# Tuning an antibody against Streptomyces SCO5314

A tryptophan sits in a loop of SCO5314, an uncharacterized protein from Streptomyces coelicolor. It is the landmark of a site that also takes in helices bearing acidic, basic and hydrophobic side chains. Here an antibody Fv aimed at that site changes one mutation at a time, and each mutant is compared with the parent, the best design so far. Every structure and every effect on binding comes from computation, not from experiment.

The target sequence: MHHTLIVARMAPGAAPDIAKVFAESDSGELPHLVGVNRRSLFEFGDGVYLHLIESDEDPAPTIGRLTGHPEFRQVSERLEPYVSAYDPATWRGPKDAMARCFYRWERTPAG

The starting antibody: VH: EVQLVQSGAEVKKPGASVKVSCKASGYRSTLLIMHWVRQAPGQGLEWIGGIFLLLGYTKYRRKFQGRVTMTADTSTSTVYMELSSLRSEDTAVYYCTRVRNLFTFRYPDYWGQGTLVTVSS VL: DVQVTQSPSSLSASVGDRVTITCRSSQSLSNGFGNNALSWYLHKPGKAPQLLIYGASIRASGVPDRFSGSGSGTDFTLTISSLQPEDFATYYCLQSLSFPLTFGQGTKVEIK

The two are predicted to dock like this:
């Protein structure tokens, strides 16, 4: 199970709008094409956007191939009023929005 | 349906300042990202800088640092570029452009009609 | 700063010709996901620039399919498969990976 944590900024009060975009997009092809098992969206403080993706493999190569896909473009267009790079001056691409995992503990299932 | 409408042509003397406006319609966002690009006669396109409305952040090309100021009025969906200490080489058509910021990369997509600024004695 | 250089600076061609314009970047334009922050614009005198291609190879909405983009890393190509009368213009590539954003010097396409 791969975990990807995206950190960005979000417009004040935008949580319901962002949730609607993903609720609609997640009913289409994109979760299957990317291999998403779970998506969780968090708002922290005054405008920090946290987006956790749980997937079988690293989604980055597949997302790269999907940038021209109509559903991906539509999600991106619909999110643009609400979500932006955390630091636009240093952002070159989605890798700059991904948090570095520096510790993981997991309870081992019995057996 | 996104339209960027710029203010009209300006004639200025060296040493003066000019303030060009760019009003966005058909699209409303507190995260609007607007850049400015110019083309001097016989020259190519040159990026000047950009403003990121939500963050209050601006970024300018080094050669314009200290002479350019970009501001916005979110209530009217209008951005402004002010260029001071004008020189004859600042004569150009100035364009505003919306920069799309897809999760994978950014690119200008919609452009204003251009504003001719002429600097002459 | 990232420099981008177009070739040729100008060319003459006839309607129906295949036209190829290259753009070379001083640094890789890959954004870490295999996508490239390179776009192509068409610019006619008295008009605003028009987006043709973004992401090196993705055609913008409403752009005819005779326009195509290719390349990755540092070397990119715009191809017009069959030149039309309305395609006489100056073409620019733009890198948008990092600030400052930088345009190529332009390629003027003229009727022969």

Antibody residues carry H: for the heavy chain or L: for the light chain, and residues without a prefix belong to the target. Numbering runs sequentially along each chain and follows no antibody scheme.

(1) Predicted affinity for H:S29L stays about the same. In CDR-H1, H:Ser29 rests against Pro81 and hydrogen bonds to its backbone. Leucine has no hydroxyl for that bond and only grazes Glu80. Contacts also shift elsewhere, so the serine's bond may be either dispensable or compensated. The parent is kept.

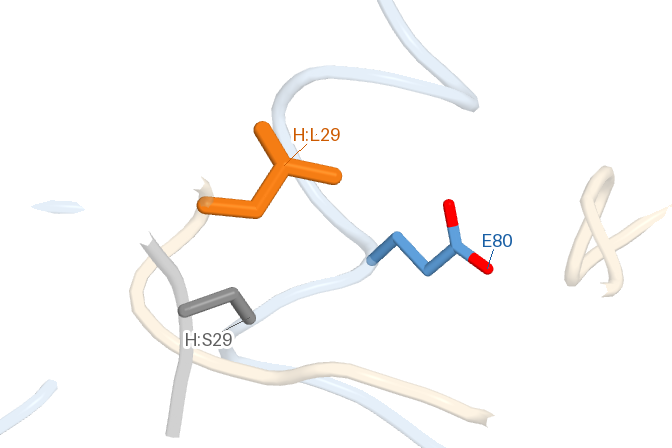
H:S29L near Glu80, with the old binder laid onto the new pose, the old side chain in gray, the new one in orange and the target in blue. Only one of the repeated predictions is pictured each time, with dashes for its possible hydrogen bonds; a bond that most other predictions lack is treated as absent in the text.

(2) H:F103P leaves the antibody an about equally good binder in the prediction. H:Phe103, in CDR-H3, lies against Phe72, Ser76 and Leu79, and the smaller proline keeps only Ser76. Nearby, H:Asn101 gains a hydrogen bond to the Val83 backbone and a contact with Ser84, which may offset the loss. The phenylalanine stays.

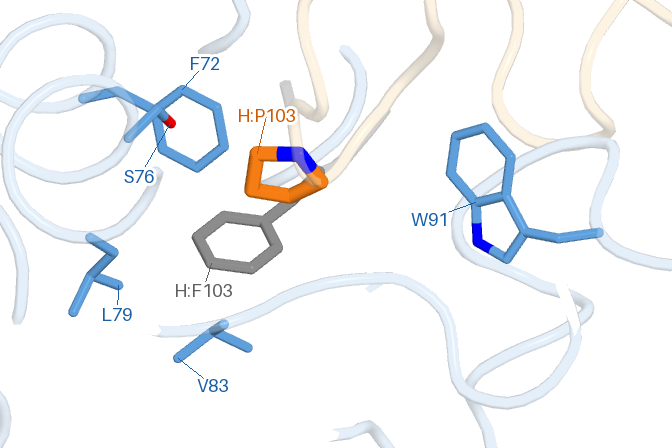
H:F103P among Phe72, Ser76, Leu79, Val83 and Trp91.

(3) As a result of H:F52D, a great deal of predicted affinity is lost. The ring of H:Phe52, in CDR-H2, sits against Pro88, a common pairing of an aromatic face with a proline. The aspartate mutant cannot be placed reliably on the target, so its contacts are unknown. A short, charged side chain is probably a poor partner for this nonpolar spot, and the mutation is dropped.

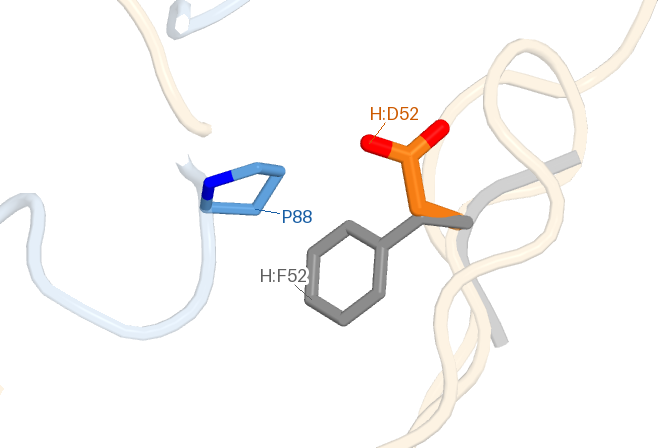
H:F52D beside Pro88.

(4) For H:R100K, the computed change in binding is essentially none. H:Arg100, in CDR-H3, forms salt bridges with Glu77 and Glu80 on a target helix. Lysine only brushes these residues and Ser76, but it keeps a positive charge near the acidic patch, which may be enough. H:Arg28 also picks up a hydrogen bond to Tyr82. The parent is unchanged.

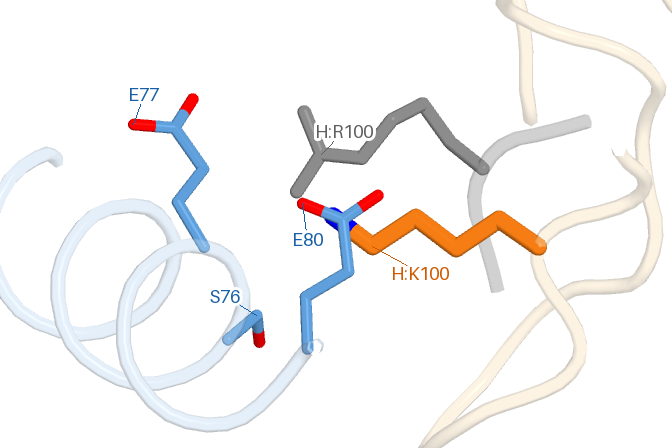
H:R100K with Ser76, Glu77 and Glu80.

(5) With H:T104R, the complex is predicted to form far less readily. H:Thr104, in CDR-H3, is tucked among Thr67, Phe72 and Pro94. No trustworthy structure emerges for the mutant, but a long, charged arginine plausibly fits badly in such a close and largely nonpolar space. The parent keeps its threonine.

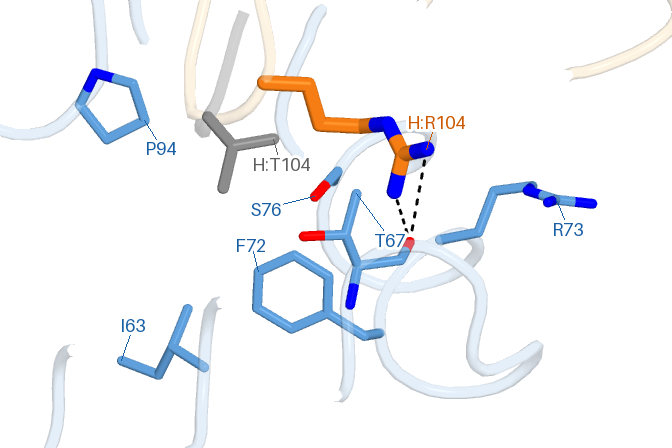
H:T104R with Ile63, Thr67, Phe72, Arg73, Ser76 and Pro94.

(6) The H:R100N mutant looks like a worse binder than the parent in the model. The salt bridges to Glu77 and Glu80 disappear, and the short, neutral asparagine hardly reaches either residue. A new hydrogen bond from H:Tyr27 to Glu77 does not make up the difference. Since lysine is tolerated with similarly faint contacts, positive charge seems to matter more than an exact bridge. Arginine stays.

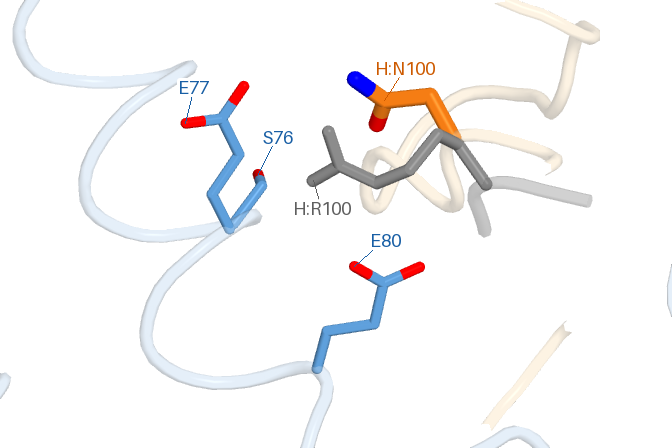
H:R100N with Ser76, Glu77 and Glu80.

(7) Predicted affinity for H:R106V goes down. H:Arg106 reaches from CDR-H3 to hydrogen bond with the backbone of Trp91, the landmark tryptophan. A valine side chain has neither the length nor a donor group to do this. That is a likely cause, although the mutant's pose is too uncertain to confirm it. The mutation is discarded.

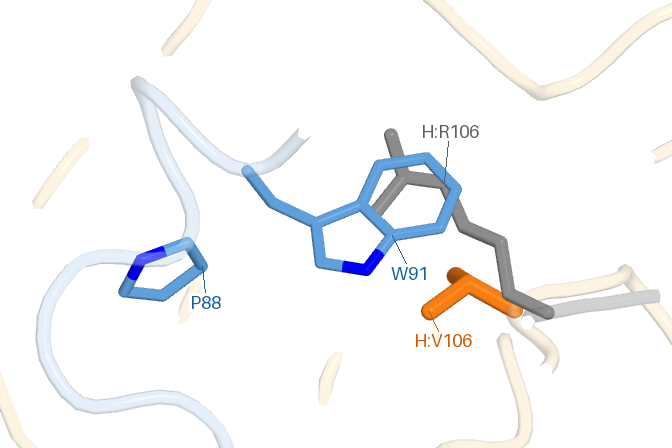
H:R106V near Pro88 and Trp91.

(8) L:N35Q leaves the antibody with about the same expected affinity. In CDR-L1, L:Asn35 hydrogen bonds to Thr67 and to the backbone of Gly64. Glutamine offers the same amide on a longer stem, preserves those bonds and adds some packing against Thr67. The conserved chemistry fits the even result, and the parent stands.

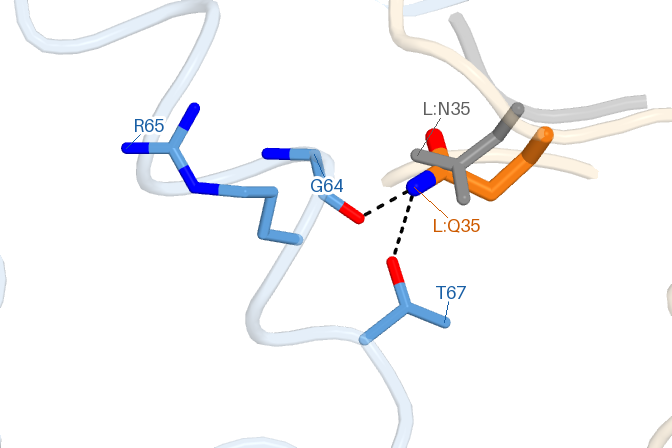
L:N35Q with Gly64, Arg65 and Thr67.

(9) As a result of L:F33L, modelled affinity is neither clearly gained nor lost. L:Phe33, also in CDR-L1, covers Ala60, Pro94, Lys95 and Met98. Leucine gives up Met98 but holds the rest, which suggests that this patch accepts a sizeable hydrophobic group with or without a ring. The phenylalanine is retained.

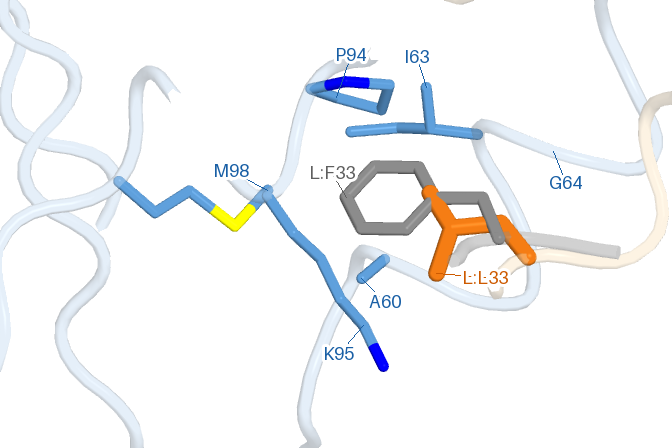
L:F33L among Ala60, Ile63, Gly64, Pro94, Lys95 and Met98.

(10) For H:L31H, the computed change in binding is an increase. H:Leu31, in CDR-H1, lies along Tyr82, Val83 and Ser84. Histidine settles instead against Glu80 and Pro81, and its polar ring hydrogen bonds to the Glu80 backbone. The backbone of H:Leu102 also gains a bond to Ser76, while H:Tyr27 and H:Ser29 stop packing against Pro81. The benefit could come from the new bonds or from the altered seating of the loop. This mutant becomes the parent.

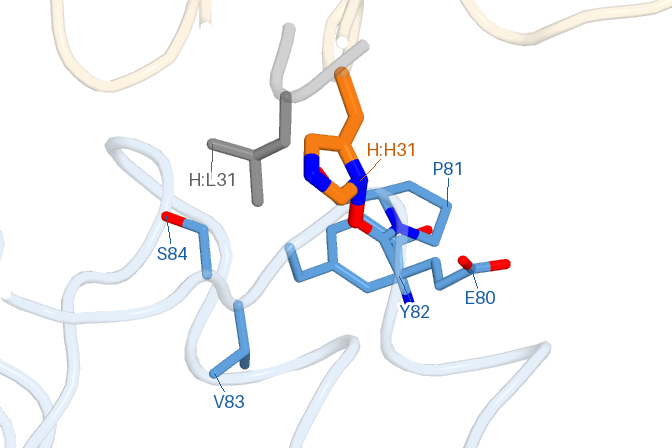
H:L31H beside Glu80, Pro81, Tyr82, Val83 and Ser84.

(11) With H:H31I, the complex is expected to form about as readily as the new parent's. Isoleucine makes no lasting contact with the target, and the newly gained bonds to Glu80 and Ser76 vanish. Its neighbor H:Leu32 takes over the packing against Glu80 and Pro81. Those hydrogen bonds therefore seem not to be essential to the previous gain. Histidine is carried forward.

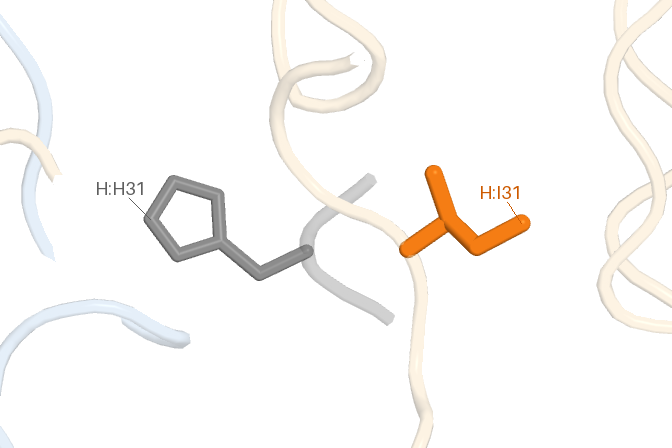
H:H31I, with the old binder laid onto the new pose and no target residue close enough to draw.

(12) The L:I58H mutant is modelled as a worse binder than the parent. L:Ile58, in CDR-L2, only skims Thr67, and histidine is just as loosely placed beside Thr67 and Gly68. These faint contacts do not explain the drop. Changes farther off may contribute, since H:Phe52 leaves Pro88 and H:Asn101 leaves Trp91. Isoleucine stays.

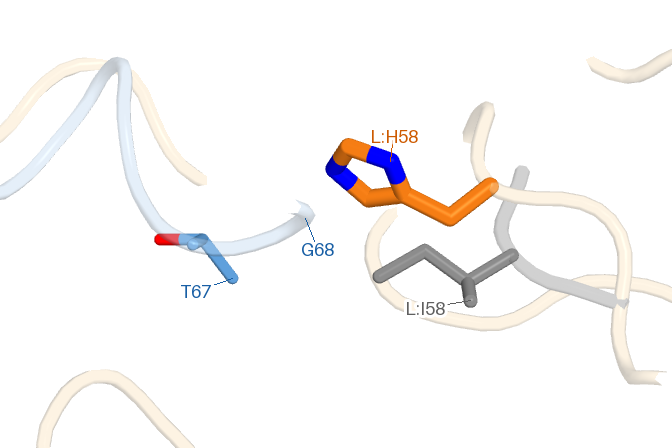
L:I58H near Thr67 and Gly68.

(13) Predicted affinity for H:T104I goes up slightly. In the current parent, H:Thr104 hydrogen bonds to Thr67 and touches Phe72. Isoleucine keeps the branched shape, gives up the hydroxyl and packs against both residues, while H:Leu102 gains contacts with Glu77 and Glu80. Taken with the large loss for arginine, this suggests a space suited to a compact, uncharged side chain, with a small preference for a nonpolar one. The mutation joins H:L31H in the parent.

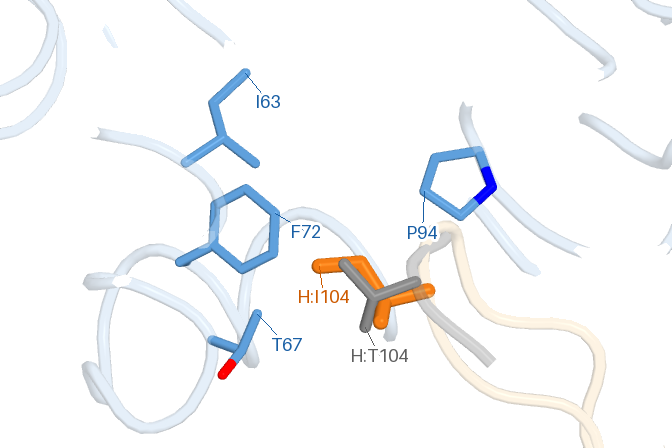
H:T104I among Ile63, Thr67, Phe72 and Pro94.

(14) L:L97Y leaves the antibody a slightly stronger binder in the prediction. This CDR-L3 position leans on Arg92 both before and after, and no contacts change elsewhere. Tyrosine may simply be the better partner, because an aromatic ring offers a broad face that attracts the positive end of an arginine. The mutation is carried forward.

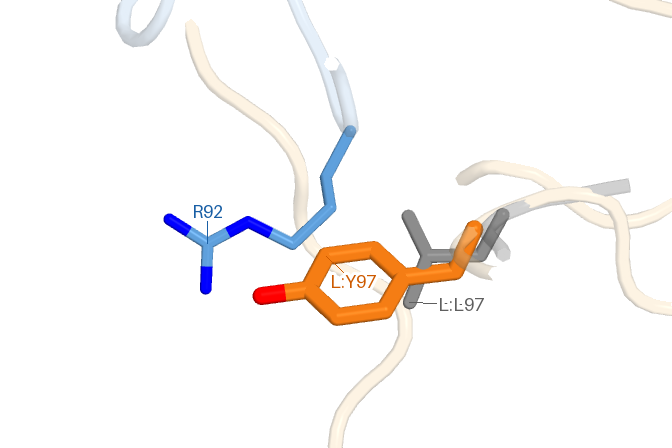
L:L97Y beside Arg92.

(15) As a result of L:Y54A, predicted affinity is lost. Although it is a framework residue, L:Tyr54 both presses against Arg73 and hydrogen bonds to it. Alanine is too short to hold any contact with the target, and the bond from H:Tyr107 to Arg73 goes as well. Losing this hold on the arginine probably outweighs the contacts gained elsewhere. The tyrosine stays.

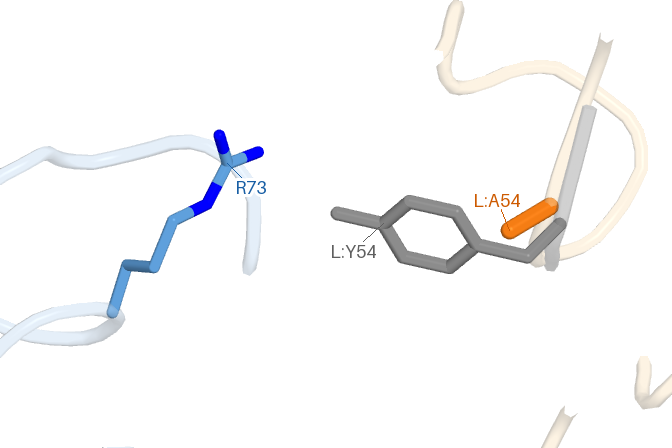
L:Y54A beside Arg73.

(16) For H:H31L, which restores the starting residue, the computed change in binding is probably a decrease. In this parent, H:His31 touches only Pro81 and no longer bonds to Glu80. Leucine spreads over Arg9, Met10, Ala11, Tyr82, Val83 and Ser84, so the extent of contact does not explain the result. One reading that also fits isoleucine is that leucine draws the loop toward Tyr82 through Ser84, a less favorable seat for the antibody as a whole. Histidine is kept.

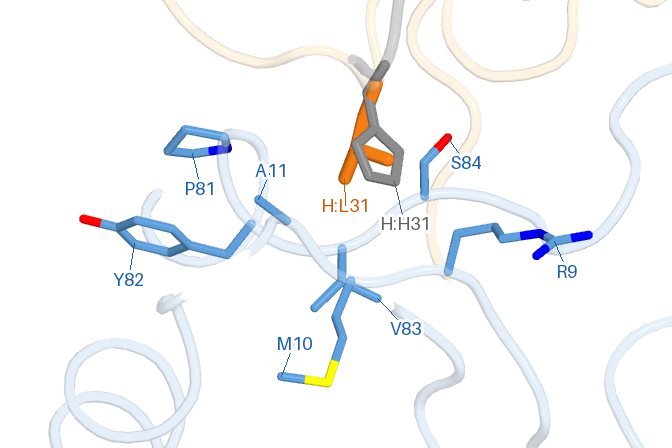
H:H31L, with the old binder laid onto the new pose, near Arg9, Met10, Ala11 and Pro81 through Ser84.

The best design overall combines H:L31H, H:T104I and L:L97Y. It is predicted to bind far better than the starting antibody, with moderate confidence in the modelled interface.

Its sequence: VH: EVQLVQSGAEVKKPGASVKVSCKASGYRSTHLIMHWVRQAPGQGLEWIGGIFLLLGYTKYRRKFQGRVTMTADTSTSTVYMELSSLRSEDTAVYYCTRVRNLFIFRYPDYWGQGTLVTVSS VL: DVQVTQSPSSLSASVGDRVTITCRSSQSLSNGFGNNALSWYLHKPGKAPQLLIYGASIRASGVPDRFSGSGSGTDFTLTISSLQPEDFATYYCLQSYSFPLTFGQGTKVEIK

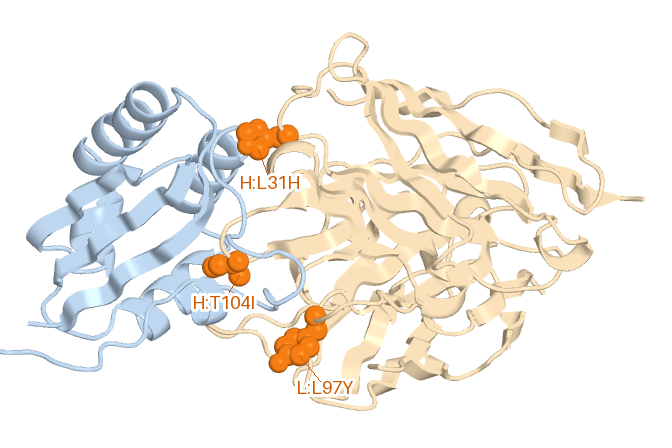
The whole final complex, with the target in pale blue, the binder in pale orange and the side chains from H:L31H, H:T104I and L:L97Y as orange spheres.

What does this target want from a binder? The predictions favor an interface built around CDR-H3. That means a positive charge at H:100 near Glu77 and Glu80, a compact hydrophobic residue such as isoleucine at H:104 against Thr67 and Phe72, and a long hydrogen bond donor, arginine, at H:106 to reach the Trp91 backbone. Around that core they favor aromatic rings, with H:Phe52 on Pro88, L:Tyr54 on Arg73 and, by a small margin, L:Tyr97 on Arg92. At H:31 they prefer histidine to leucine, and isoleucine does about as well as histidine.

There is some latitude at H:29, H:103, L:33 and L:35, where the substitutions tried make little predicted difference. The predictions argue against neutralizing H:100 with asparagine, shortening H:Arg106 or L:Tyr54, and placing histidine at L:58. Above all, they argue against bringing charge into the nonpolar contacts, as aspartate does at H:52 and arginine does at H:104.